# Reading a nanobody's interface with SsgA

The target is SsgA from Kitasatospora.

Target sequence: MRVRFPESPSPDLEVDALLRYASQDPFAVCLTFPFDDGFVERYFCRGLLEIGRHQEAGLGDVTIAPGKSGTVIVRLHGAHGSTSVVVPTDDLGAFLADAYALVPVGAEHLHLDLDTVLVRLLAPPRRKDA

Starting nanobody, numbered sequentially rather than by an antibody scheme: QVQLVESGGGLVQAGDSLRLSCAASGRTSDLSAMAWFRQAPGKEREFVAAIMLFIRRPYYADSVRGRFTISKDNAKNTVNLRMNSLKSEDTAIYYCAAAGPGYEYYYSRPEDYDYWGQGTQVTVSS

The structures and binding effects described here are a prediction model's best guesses, and none has been measured.

## The strand around target Phe39

What happens when the binder takes S32G in CDR1 and Y59I in CDR2? Computed binding falls sharply, so the starting sequence remains the working design. Binder Ser32 rests against target Phe39 and hydrogen-bonds to target Glu41, which glycine has no side chain to do. Binder Tyr59 only grazes target Pro34. The variant has no reliable placement, so the loss of the serine is a plausible but unconfirmed cause.

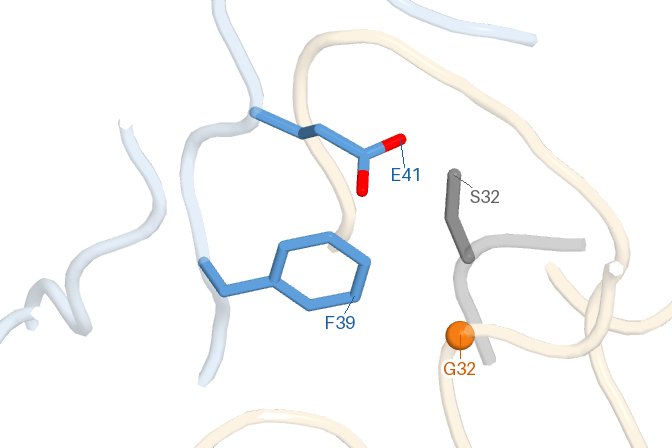
S32G beside target Phe39 and Glu41, with the old side chain in gray, the new one in orange and target residues in blue. Only one of the repeated predictions is pictured each time, with dashes for its possible hydrogen bonds; the discussion ignores those that don't recur across predictions.

How does Y59F fare alongside Y105M in CDR3? The predicted effect is negative. Binder Tyr105 pairs its backbone with target Phe39, lies against that residue and hydrogen-bonds to target Glu41. Both substitutions remove a hydroxyl, and methionine also trades a ring for a flexible chain, but the modelled complex is too uncertain to show which matters.

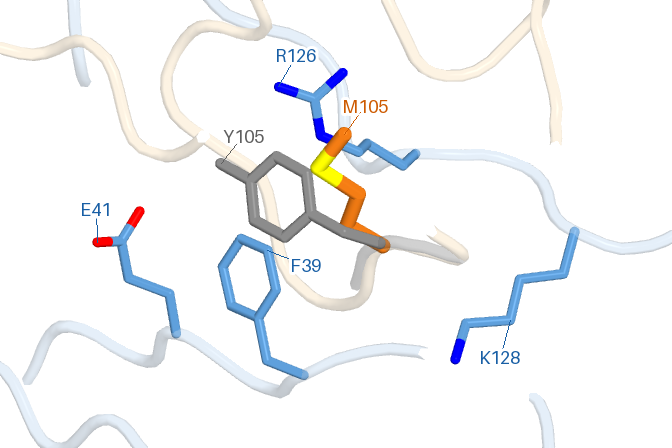
Y105M with target Phe39, Glu41, Arg126 and Lys128.

What about Y105S, combined with S29I in CDR1 and F54Y in CDR2? Computed binding goes far down. Binder Ser29 only brushes target Arg120, while binder Phe54 leans on target Arg20. Serine at 105 would offer target Phe39 little surface, although three changes and no dependable structure leave that a guess.

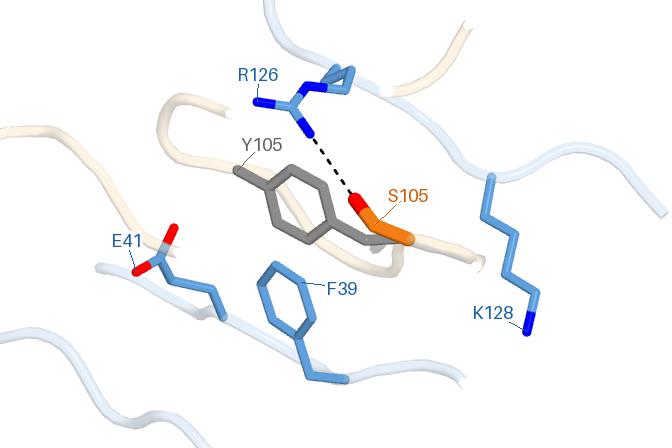
Y105S with target Phe39, Glu41, Arg126 and Lys128.

## CDR3 and the target's C-terminal arginines

Suppose CDR2 takes I55L while CDR3 takes G100E and E104W: what follows? The predicted effect is strongly negative, and the model cannot settle on a complex. In the working design, binder Ile55 contacts target Leu18 and Thr32, and the backbone of binder Gly100 hydrogen-bonds to target Arg126. Binder Glu104 lies on target Phe35 and forms a salt bridge with target Arg127. Tryptophan cannot supply that charge, and replacing the glycine may restrict the loop.

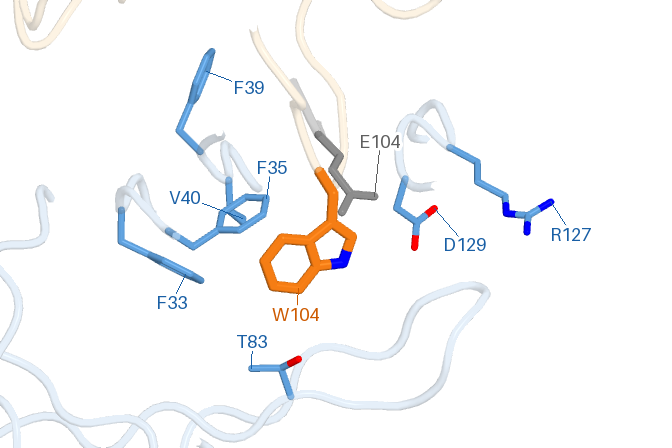
E104W among target residues including Phe35, Val40 and Arg127.

Where do the CDR3 substitutions Y107R, R109K and D114A lead? They bring a large drop in computed binding. Binder Tyr107 pairs its backbone with target Asp37 and covers target Asp37, Gly38 and Phe39. Binder Arg109 scarcely reaches target Lys128, and binder Asp114 forms a salt bridge with target Arg126. The lost ring or the lost charge could matter, but the variant's position is unresolved.

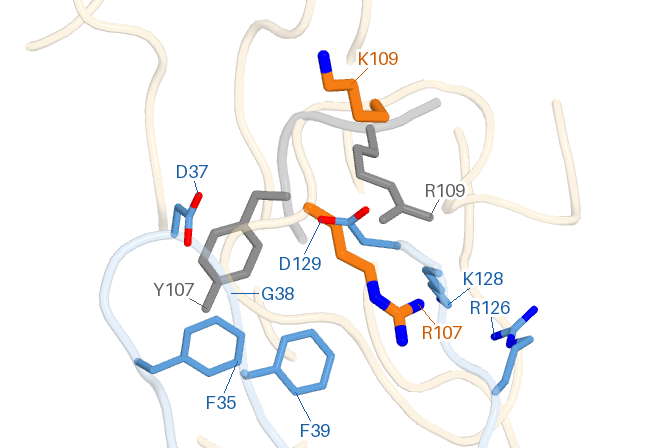
Y107R and R109K laid onto the working design's pose, near target Asp37, Phe39 and Lys128.

And if Y59L accompanies D114G? Computed binding again goes far down, with no trustworthy complex. Leucine alters the binder's faint contact with target Pro34, while glycine removes the side chain facing target Arg126. Like the previous step, this one leaves binder position 114 without a polar group, a possible common cause.

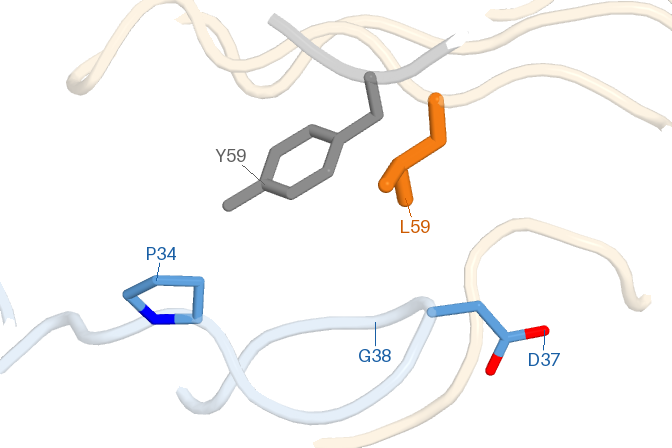
Y59L with target Pro34, Asp37 and Gly38.

## CDR2 and the backbone pairing of CDR3

What does I55L do in the company of G102N in CDR3? The predicted effect is negative. Leucine keeps the binder hydrophobic beside target Leu18 and Thr32, merely moving a branch. Binder Gly102 hardly contacts target Glu41 and Arg126, but it may permit a bend that asparagine disturbs. The structure is too doubtful to tell.

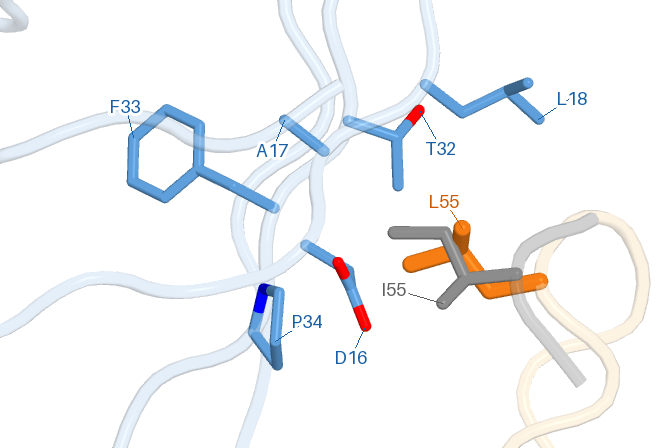
I55L with target residues including Leu18, Thr32 and Pro34.

How does the binder respond to Y59D with Y103L in CDR3? Computed binding drops steeply, and no convincing arrangement emerges. Binder Tyr103 pairs its backbone with target Glu41 and rests on target Arg42 and Pro125. Leucine has less reach and no polar tip, while aspartate at binder position 59 might be repelled by the target's acidic loop at Asp36 and Asp37.

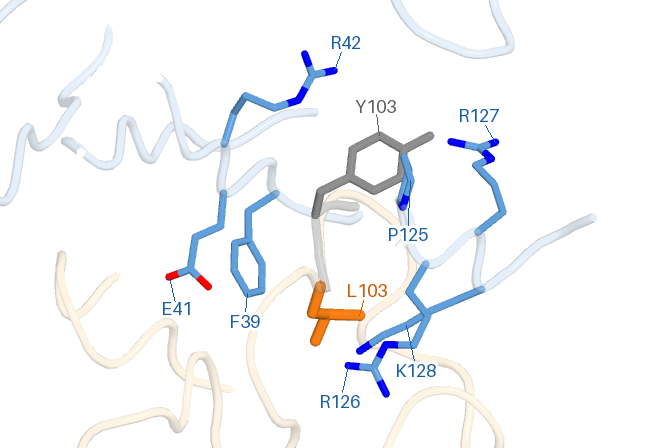
Y103L laid onto the working design's pose, near target Glu41, Arg42 and Pro125.

What comes of M52H in CDR2 together with Y105T? Computed binding goes up, and both substitutions enter the working design. Binder Thr105 keeps the backbone pairing and side-chain contact with target Phe39 but gives up the hydrogen bond to target Glu41. Binder His52 now bonds to that glutamate, still touches target Phe39 as methionine did, and also reaches target Thr32. Nearby, binder Ile55 shifts from target Thr32 to Pro34, and binder Arg57 leaves that proline.

The pair appears to hand a hydrogen bond from one loop to another. Threonine's branched side chain also favors an extended backbone, which may distinguish it from methionine and serine, though neither was tried with His52.

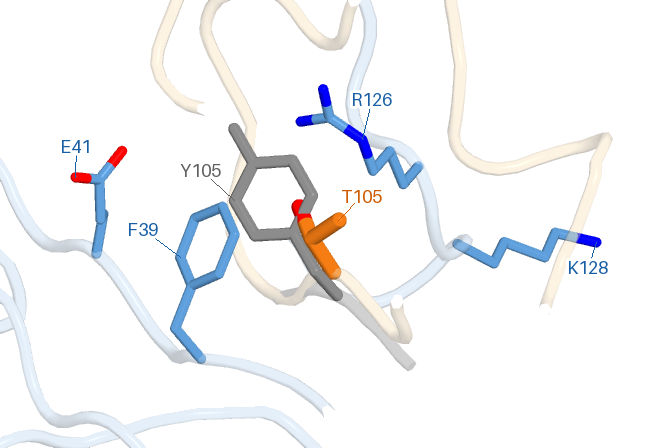
Y105T with target Phe39, Glu41, Arg126 and Lys128.

## The target's Asp36–Asp37 loop and its surroundings

What is the effect of S32G with Y106K in CDR3? Computed binding goes down. Binder Lys106 gains a salt bridge with target Asp36 but loses the tyrosine's packing against target Phe35 and Asp37. Binder Gly32 barely reaches target Phe39 and Glu41, and the bond from binder His52 to that glutamate disappears too. An exposed salt bridge, it seems, does not repay these losses.

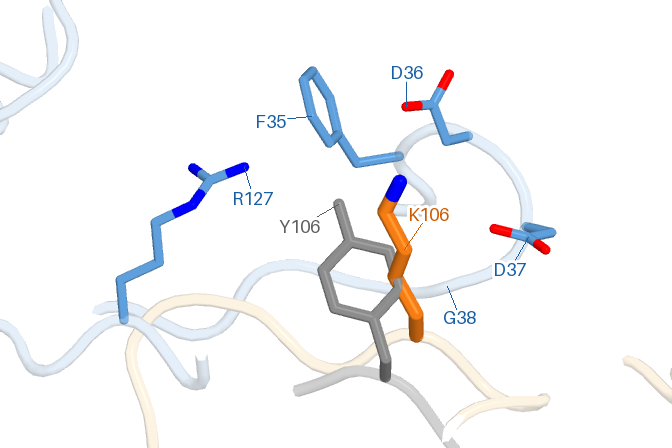
Y106K with target residues including Phe35, Asp36 and Asp37.

How do S29L and A33I in CDR1 combine with P101E in CDR3? Their predicted effect is strongly negative, and the binder cannot be placed reliably. Binder Ser29 has no lasting target contact, but binder Ala33 sits against target Phe39, where isoleucine may be too bulky. Binder Pro101 hydrogen-bonds through its backbone to target Arg126, and glutamate could loosen a conformation that proline holds.

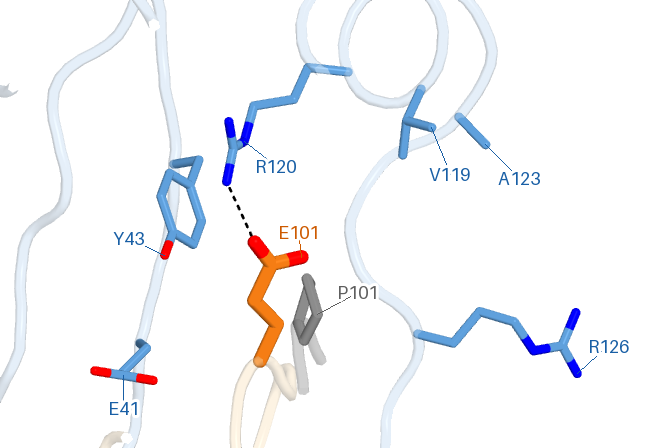
P101E with target residues including Val119, Arg120 and Arg126.

What happens with S29A and Y103K? Computed binding falls a long way. With binder Ser29 making no stable contact, position 103 is the likelier cause. Binder Tyr103 now hydrogen-bonds to target Arg42 as well as lying against it and pairing with target Glu41. Lysine lacks the flat ring that suits an arginine neighbor, although no clear structure confirms this reading.

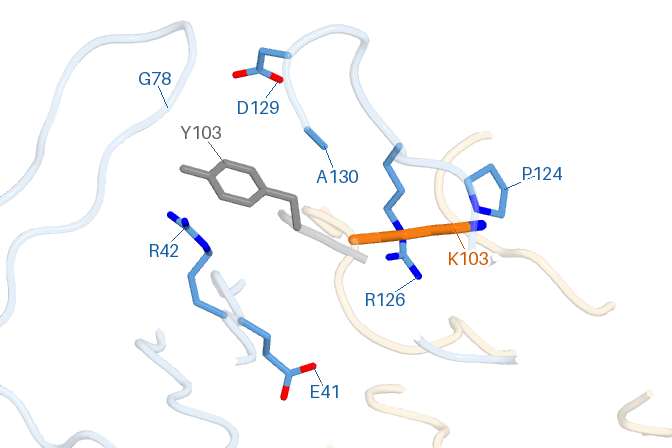
Y103K laid onto the working design's pose, near target Glu41, Arg42 and Gly78.

Where do S32N, Y106Q and Y107R leave the binder? The predicted effect is large and negative, with the complex again unresolved. Asparagine enlarges the small binder residue beside target Phe39 and Glu41. The other substitutions replace rings covering target Phe35 and Asp37 through Phe39 with flexible polar chains, probably at a cost in packing.

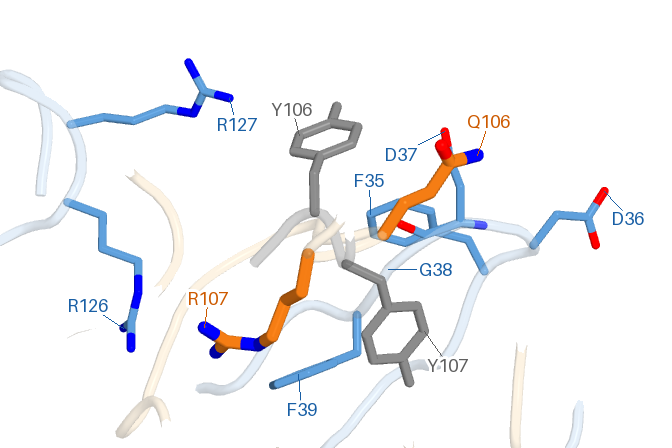
Y107R and Y106Q laid onto the working design's pose, near target Phe35, Asp37 and Phe39.

What about I55L, Y107V and D114N together? Computed binding rises, and all three are carried forward. Binder Val107 preserves the backbone pairing with target Asp37 and the contact with target Phe39, so a ring is not essential here. As it uncovers target Gly38, binder Tyr59 packs there and hydrogen-bonds to the glycine's backbone. Binder Leu55 exchanges target Leu18 for Thr32 while keeping Pro34, which binder Arg57 also regains.

Binder Asn114 gives up the salt bridge but rests on target Arg126 and bonds to the backbone of target Pro124. Binder Gly100 and Pro101 lose their backbone bonds to that arginine. No single substitution can take the credit, but the earlier declines evidently did not rule out leucine at 55 or a neutral residue at 114.

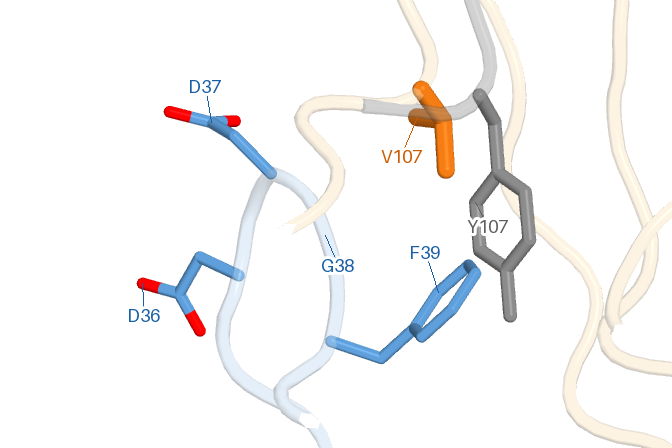
Y107V with target Asp36, Asp37, Gly38 and Phe39.

## The surfaces at target Arg42 and Phe35

How does F54H fare with Y103R? The predicted effect is positive, and the working design takes both. Binder His54 lies on target Arg20, as phenylalanine did. Binder Arg103 retains the backbone pairing with target Glu41, the packing on target Arg42 and a hydrogen bond to the backbone of target His77. It loses the tyrosine's bonds to target Arg42 and Gly78 but adds a salt bridge with target Asp61.

That bridge may offset the like charge of target Arg42. Since lysine fared poorly here, arginine's reach and flat tip may matter beyond its charge, though the histidine could also contribute to the gain.

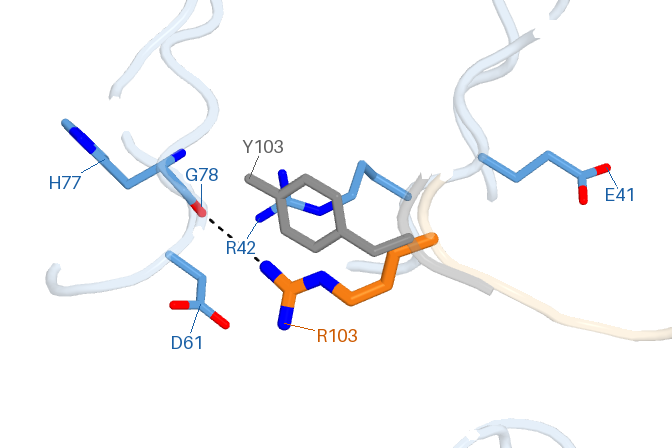
Y103R with target Glu41, Arg42, Asp61, His77 and Gly78.

What do R56G in CDR2 and G102S and E104I in CDR3 bring? Computed binding is essentially unchanged, and the working design stays as it is. Binder position 56 has no persistent target contact either way, and binder Ser102 skims target Glu41 as glycine did. Binder Ile104 keeps target Phe35 and adds target Val40 and Asp129, while binder Tyr59 loses target Asp37 and binder Asn114 slips off target Arg126. These gains and losses may cancel.

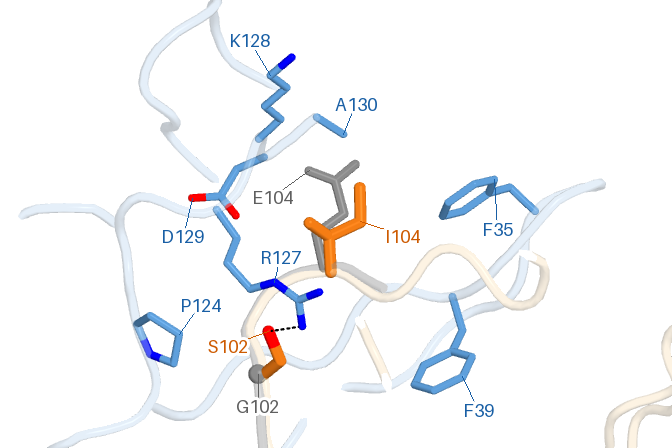
E104I and G102S with target residues including Phe35, Arg127 and Asp129.

## The interface as a whole

The best design carries M52H, F54H, I55L, Y103R, Y105T, Y107V and D114N. Its computed binding is far above the start's, and its interface is predicted with confidence.

Final sequence: QVQLVESGGGLVQAGDSLRLSCAASGRTSDLSAMAWFRQAPGKEREFVAAIHLHLRRPYYADSVRGRFTISKDNAKNTVNLRMNSLKSEDTAIYYCAAAGPGRETYVSRPEDYNYWGQGTQVTVSS

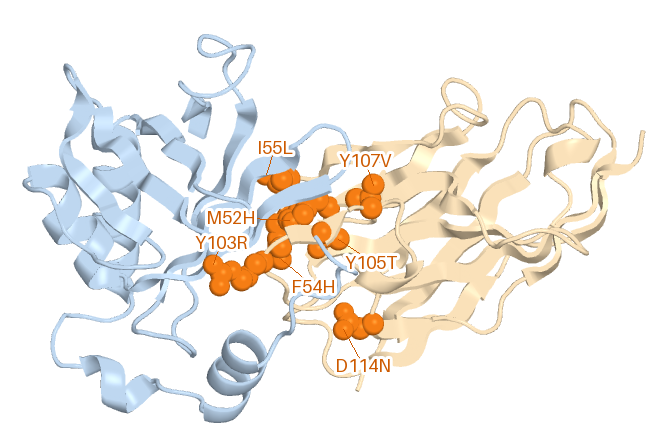
The whole final complex, with the target pale blue, the binder pale orange and the side chains that differ from the start as orange spheres.

The predictions favor a CDR3 that runs alongside the target like an added strand, with binder positions 103, 105 and 107 pairing with the backbones of target Glu41, Phe39 and Asp37. They favor arginine at 103, reaching target Asp61, and compact, branched residues at 105 and 107. Around target Phe39, they favor small binder residues at 32 and 33, with binder Ser32 and His52 bonding to target Glu41.

Farther out, the favored binder keeps tyrosines at 59 and 106 against target Gly38 and Phe35, a hydrophobic residue at 55 on target Pro34, and a ring at 54 on target Arg20. Binder Pro101 meets target Val119, binder Asp30 pairs with target Arg120, and a polar residue at binder position 114 faces target Arg126.

The predictions discourage replacing binder Ser32 or Tyr59, stripping the polar group from 114, and putting long basic side chains at 106 or 107 simply because the target loop is acidic. Every one of these substitutions was tested in combination, so each caution remains an inference.